Changing a nanobody at a helix and loop of a diguanylate cyclase

A phenylalanine in a loop just beyond a helix was the only aromatic residue at this site on a diguanylate cyclase from Halanaerobium. Around it lay a few aliphatic side chains and many polar and charged ones. All structures and binding effects described here were computed from modelled interfaces, and none was measured.

Target sequence: MQNNLINEETLQRLLEENKGLKAELEAKTKEIKYLSYHDELTGLYNRKFVYEEVKRLKESDSFPISVIIISLNKLKMINENHGHTQGDKYIKKAADLLKKNFNEGEILARIAGDELAVVLKKTEQEQVDKIAEQLNNSFDQANINNSKEFSLSIALGTSTMDARDAEV

Starting nanobody sequence: QVQLVESGGGLVQPGGSLRLSCVDSRSLLSIARPNWYRQAPGKERELVAALSLAGSTEYADSVKGRFTISRDNAKNTVYLQMRDLKPEDTAVYYCNLDLSSDDDNDPWGQGTQVTVSS

Predicted complex (target, then binder):
Amino acid sequence: MQNNLINEETLQRLLEENKGLKAELEAKTKEIKYLSYHDELTGLYNRKFVYEEVKRLKESDSFPISVIIISLNKLKMINENHGHTQGDKYIKKAADLLKKNFNEGEILARIAGDELAVVLKKTEQEQVDKIAEQLNNSFDQANINNSKEFSLSIALGTSTMDARDAEV
Amino acid sequence: QVQLVESGGGLVQPGGSLRLSCVDSRSLLSIARPNWYRQAPGKERELVAALSLAGSTEYADSVKGRFTISRDNAKNTVYLQMRDLKPEDTAVYYCNLDLSSDDDNDPWGQGTQVTVSS
């Protein structure tokens, strides 16, 4: 009787510890998944997410799919002359401006150290070119409004992928 | 149905319609993310509608299907078309442009009163 009670208490404690460890594992697994798809500096999506999301858009027939690539021209010079802390601030400023031009449901990413991207579904080449021009002008206006920091110098490129079925 | 034109709100019956206007004298509308906010008495200001550079729209759940945000860049005007108005839509409505700047809040409209009452 006393021996059975001790064994039962030990089993109950181990089951509770097992449940606790499983909950911790699940929480850490979610954190790892978040970090695997987001850029730590900007909070934007990363390159891996963009590749997987474009694949998903192709499979769901979300054509045409357009991409804007934003290159940060001055970043190397800022890092070399003013240090990586200033380069990081420059990247964050560009990312924050990008976020202010789009809604929460649009795909915004940092795909390289000096490159940001916007992925747009069901968007024709002419449309994305116009959006890119407007975005470039928004960066120019932000530079006028903030004359005390490094001006954002960007280069924009666009590309559009048409649906395989759009030819019918 | 009372029809009000231009920047003003007004008094309207439940089920009625209004169109709010916001004119930007600085001609920044084409490079900004225009949005509408509202503030009811005793409540915090809330986002009502936003229009991205990509042309996508976002709406508060309480106004989806009844309100439409749009813009006319040639007139430097953003609109909020409100249909099927309800007493709970009574608020001061504010226009705003999302301009990125270290020192800025986005430019605010003057605010216009919309009152929906039977």

Residues are numbered sequentially along each chain, without an antibody numbering scheme. In the starting model, the binder's CDR2 lay against that phenylalanine, target Phe102, while CDR1 and CDR3 met the neighbouring helices. Each candidate carried one change to the best design so far and was compared with it.

Carrying L53A in CDR2, the nanobody was predicted to bind far more weakly than the starting design. Leu53 had packed against target Asn101, Phe102, Gln134 and Leu135, with a backbone-to-backbone hydrogen bond to Asn101. With alanine, no reliable pose emerged. A methyl group probably left too much of this partly hydrophobic patch uncovered.

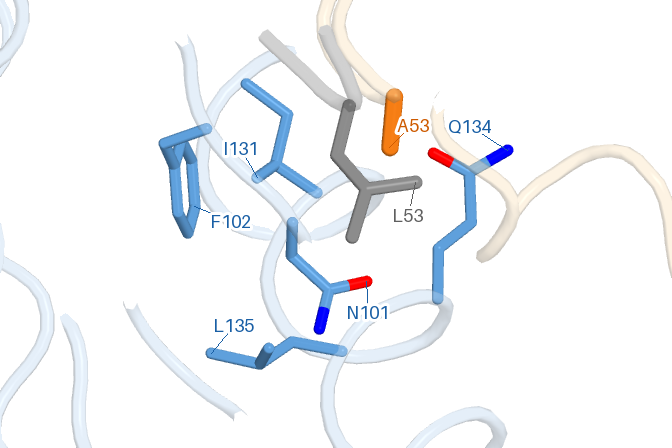
L53A laid onto the earlier pose near target Asn101, Phe102, Gln134 and Leu135, with the old side chain gray, the new one orange and target residues blue. In every panel, a dashed line is a polar contact in that particular model; a bond that most other predictions lack is treated as absent in the text.

The model indicated that P34K in CDR1 strengthened the interface. Neither proline nor lysine touched the target consistently, and a backbone hydrogen bond from binder Ser30 to target Gln134 disappeared, so the contacts did not explain the gain. Removing proline's constraint on the backbone may have played a part. This candidate became the best design so far, and Lys34 was carried forward.

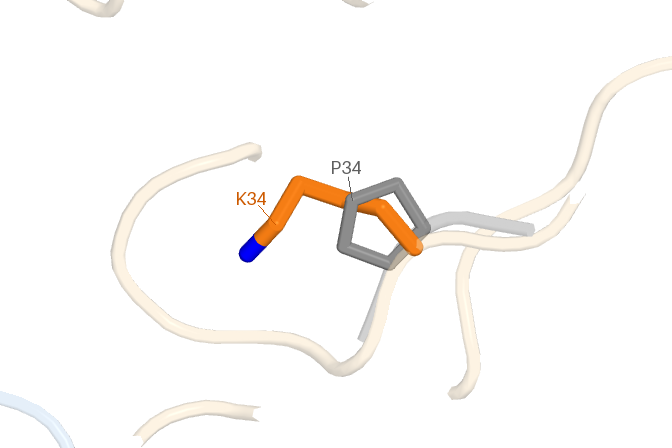
P34K, with no target residue close enough to be drawn.

Predicted affinity fell sharply after R33Y in CDR1. Arg33 had lain against target Lys100 and Asn101 and hydrogen-bonded to Asn103, whereas the tyrosine candidate could not be placed with confidence. A broad, rigid ring may have fitted poorly where a flexible chain had been.

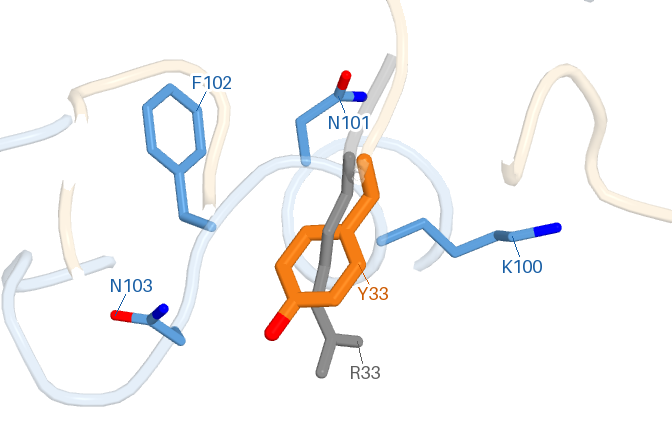
R33Y beside target Lys100, Asn101, Phe102 and Asn103.

With E58D in CDR2, the nanobody was expected to bind about as well as the best design so far. Both acids rested against target Asn103 and lay near the like charge of target Glu104, so shortening the side chain left that pairing in place. Binder Ala50 gained a backbone hydrogen bond to target Asn103, without evident benefit. Glu58 stayed.

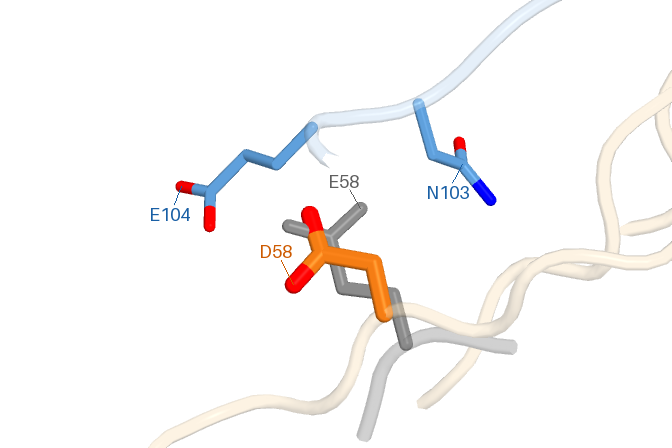
E58D beside target Asn103 and Glu104.

In the model, S101T in CDR3 left the strength of the interface essentially unchanged. Serine had only grazed the target. Threonine, larger by a methyl group, packed against target Lys93 and Leu97 and formed a backbone hydrogen bond to Lys100 and another hydrogen bond to Asn146. The added contacts did not translate into a better design, and the change was set aside.

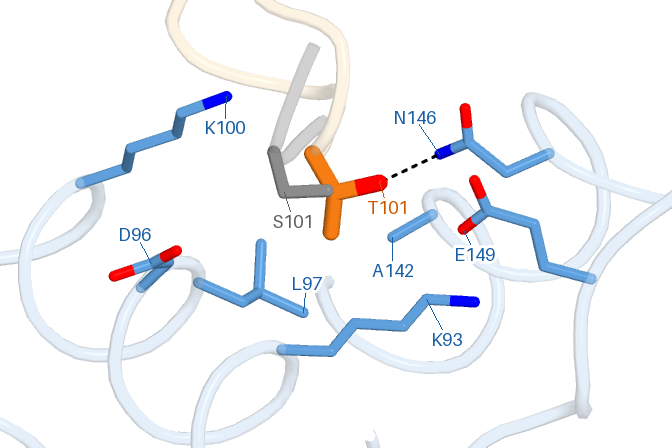
S101T among target Lys93, Leu97, Lys100 and Asn146.

Computed affinity was maintained after D103P, also in CDR3. The aspartate had no consistent partner, and proline merely brushed target Lys100. The loop apparently tolerated both the lost charge and the stiffer backbone, but with nothing gained, Asp103 was retained.

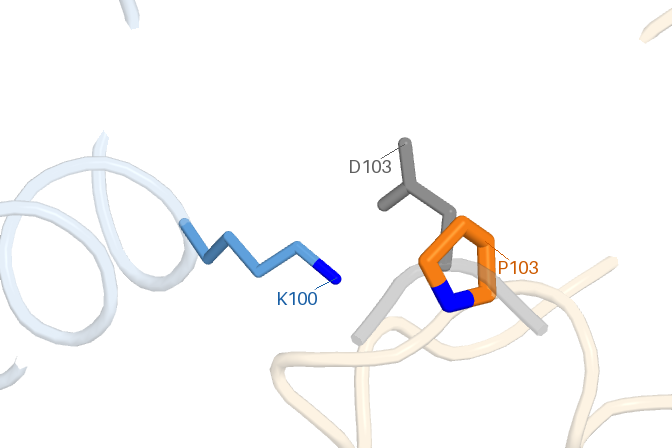
D103P near target Lys100.

The candidate bearing A54Y in CDR2 was predicted to be a much weaker binder. Ala54 had sat against target Phe102 and Glu106, and tyrosine yielded no dependable complex. Aromatic rings often pack well together, but a space that suited alanine probably could not admit a second ring.

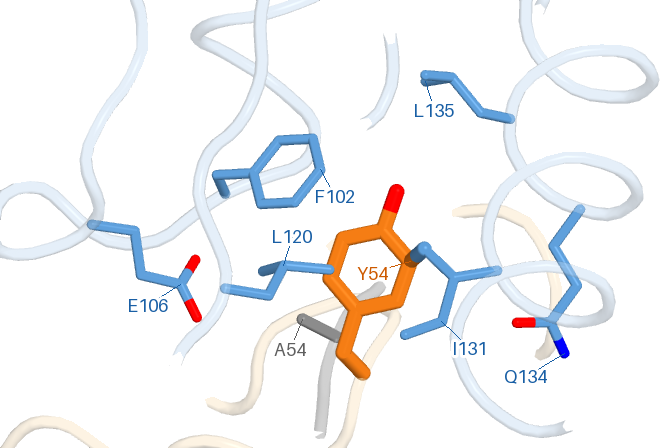
A54Y near target Phe102, Glu106, Leu120 and Ile131.

According to the model, S52I in CDR2 greatly weakened the interface. Ser52 had fitted against target Phe102 and Asn103 while hydrogen-bonding to Glu106. Isoleucine, for which the binding position was uncertain, added bulk and removed the hydroxyl, and this candidate alone could not separate the two effects.

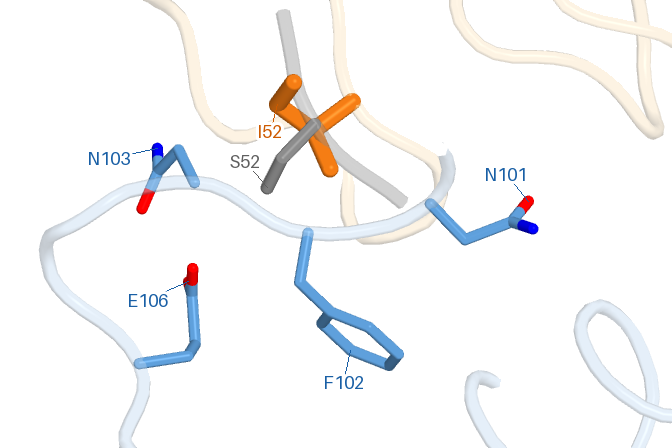
S52I beside target Phe102, Asn103 and Glu106.

Expected affinity held roughly level with S100R in CDR3. Arginine kept the serine's backbone hydrogen bond to target Lys100, and also reached target Asn145, packing against it and hydrogen-bonding to its backbone. Binder residues Leu99, Ser101 and Asp102 picked up contacts too. The cost of ordering a long, flexible side chain may have offset these additions, and the serine was kept.

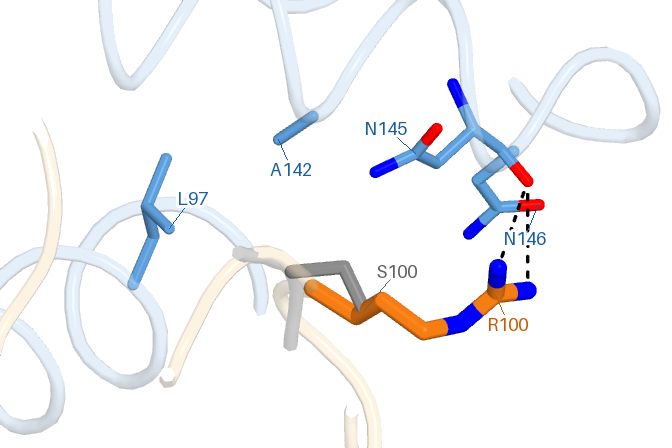
S100R near target Leu97, Ala142, Asn145 and Asn146.

Carrying A50Y in CDR2, the nanobody was expected to bind far less well. Ala50 had made only glancing contact with target Asn103, yet the tyrosine candidate had no convincing pose. Light contact need not mean spare room: the ring may have crowded the target loop or the binder's own neighbouring residues.

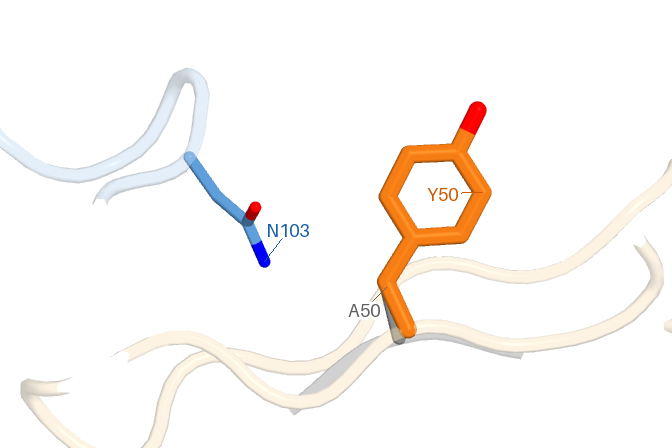
A50Y beside target Asn103.

The model predicted that R33D severely weakened the interface. In place of arginine's contacts with target Lys100, Asn101 and Asn103, there was no trustworthy arrangement of the two proteins. An acid near a lysine might seem attractive, but a short carboxylate is costly to shield from water and may have found no suitable partner here.

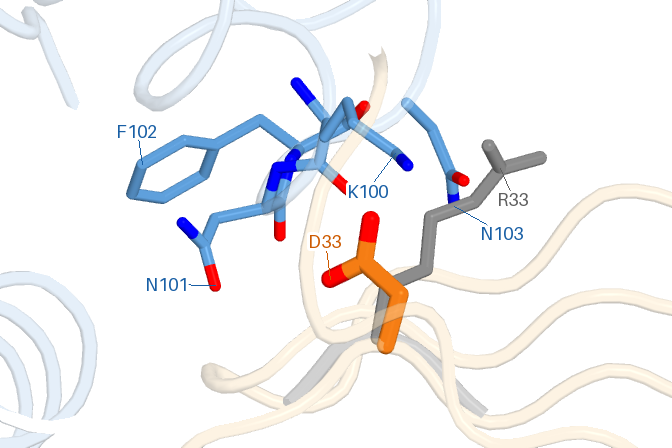
R33D laid onto the earlier pose beside target Lys100, Asn101 and Asn103.

Predicted affinity dropped steeply following L53N. Asparagine is close to leucine in size, but the packing against target Asn101, Phe102, Gln134 and Leu135 gave way to an uncertain pose. Together with the alanine result, this suggested that the position needed both bulk and a nonpolar surface.

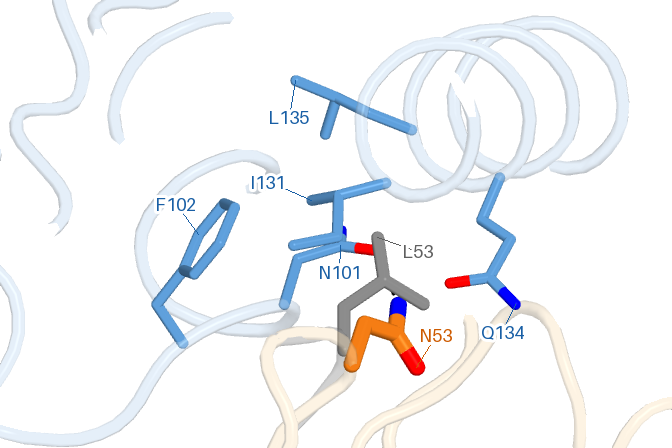
L53N among target Asn101, Phe102, Gln134 and Leu135.

With R33I, the nanobody was predicted to bind much as the best design so far did. Isoleucine kept none of arginine's steady contacts. Elsewhere, binder Leu99 came to rest against target Gln141, and binder Ile31 lost its backbone hydrogen bond to target Ser138. Arginine's contacts thus seemed dispensable, implying that tyrosine and aspartate had introduced problems of their own. With no improvement, Arg33 remained.

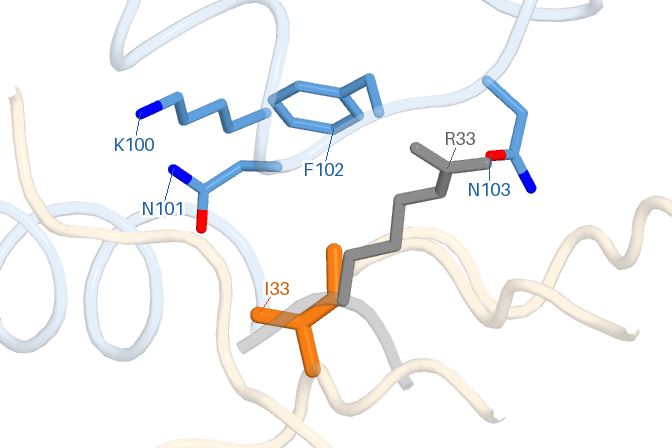
R33I near target Lys100, Asn101 and Asn103.

Modelling indicated that S52T weakened the interface by a wide margin. Threonine retained a hydroxyl that could in principle have bonded to target Glu106 as serine's had, yet no credible pose was found. That a single extra methyl group had this effect pointed to a tight fit against target Phe102 and Asn103, which would also account for the isoleucine result.

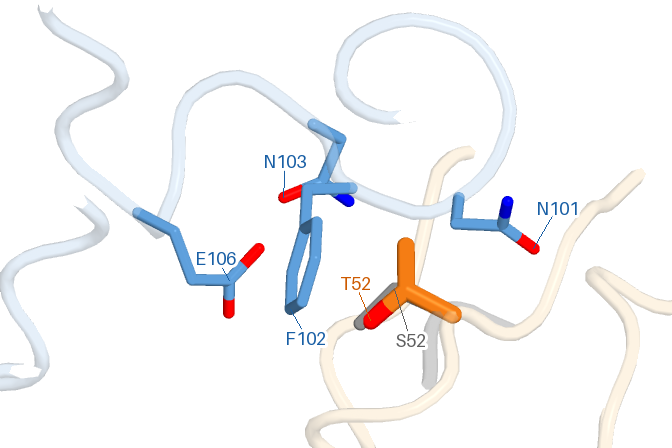
S52T beside target Phe102, Asn103 and Glu106.

Computed affinity increased after D98G in CDR3. Asp98 had packed against target Lys100, whereas glycine made a backbone hydrogen bond to target Asn101. Two more backbone hydrogen bonds appeared, from binder Arg33 to target Asn101 and from binder Leu99 to target Asn145. Removing the side chain plausibly let the loop settle closer to the target. This candidate became the best design so far, carrying Gly98 alongside Lys34.

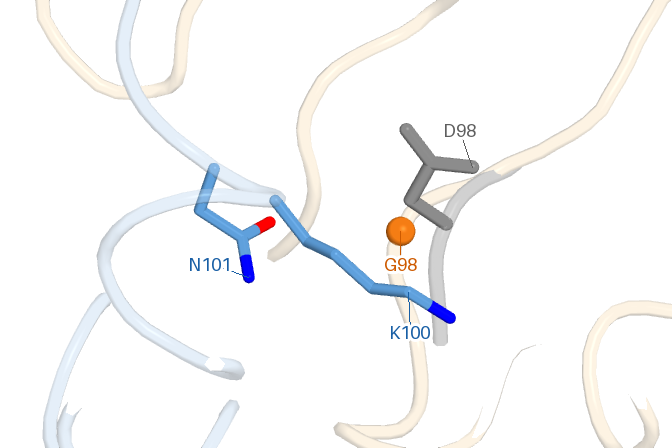
D98G beside target Lys100 and Asn101.

The candidate with S52R was predicted to be a far poorer binder. Arginine might have paired with target Glu106, serine's hydrogen-bond partner, but the model could not settle on a complex. As with isoleucine and threonine, the likeliest obstacle was size, for which a complementary charge did not compensate.

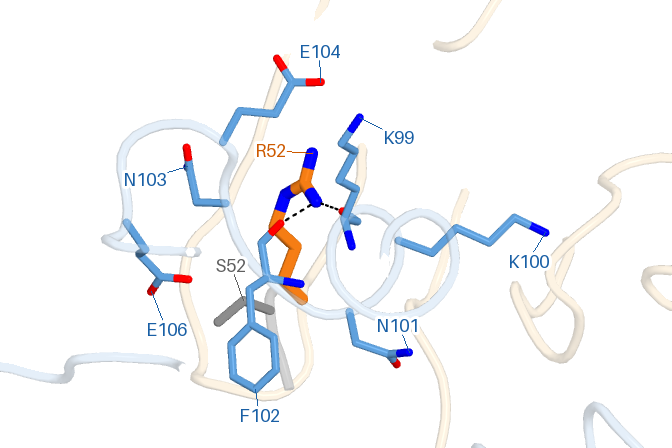
S52R near target Phe102, Asn103, Glu104 and Glu106.

The best design overall combined P34K and D98G. It was predicted to bind far better than the starting nanobody, although its interface was modelled with only moderate confidence.

Final nanobody sequence: QVQLVESGGGLVQPGGSLRLSCVDSRSLLSIARKNWYRQAPGKERELVAALSLAGSTEYADSVKGRFTISRDNAKNTVYLQMRDLKPEDTAVYYCNLGLSSDDDNDPWGQGTQVTVSS

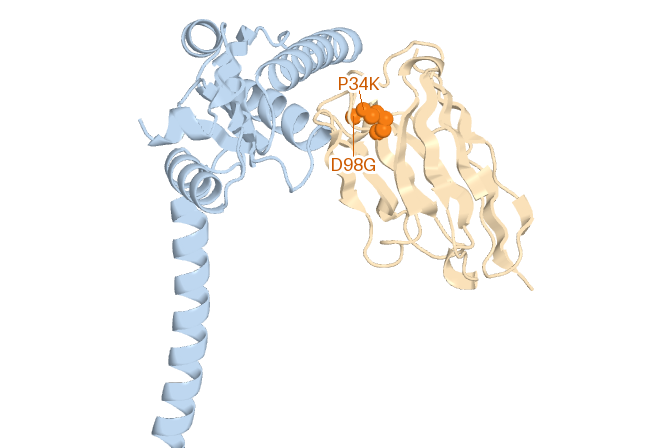
The final complex, with the target pale blue, the binder pale orange and the changed residues, Lys34 and Gly98, as orange spheres.

The predictions favored a close fit between CDR2 and the target loop around Phe102. Binder position 53 called for a substantial hydrophobic side chain, with leucine covering target Phe102 and Leu135. Position 52 called for serine, small enough to fit while bonding to target Glu106, and positions 50 and 54 preferred alanine to tyrosine. In CDR1, position 33 accepted arginine or isoleucine, and lysine surpassed proline at position 34 without steady target contact. Binder Leu28, Ile31 and Ser56 also contacted the target, but their requirements went untested.

In CDR3, the models favored glycine at position 98, with the loop's backbone bonding to target Lys100, Asn101 and Asn145. Binder Asp103 and Asp106 formed salt bridges with target Lys100 in the final model. The changes tried at binder positions 58, 100, 101 and 103 made little difference, even when they added contacts. The predictions argued against enlarging position 52, placing a large ring at 50 or 54, making 53 small or polar, and putting tyrosine or aspartate at 33.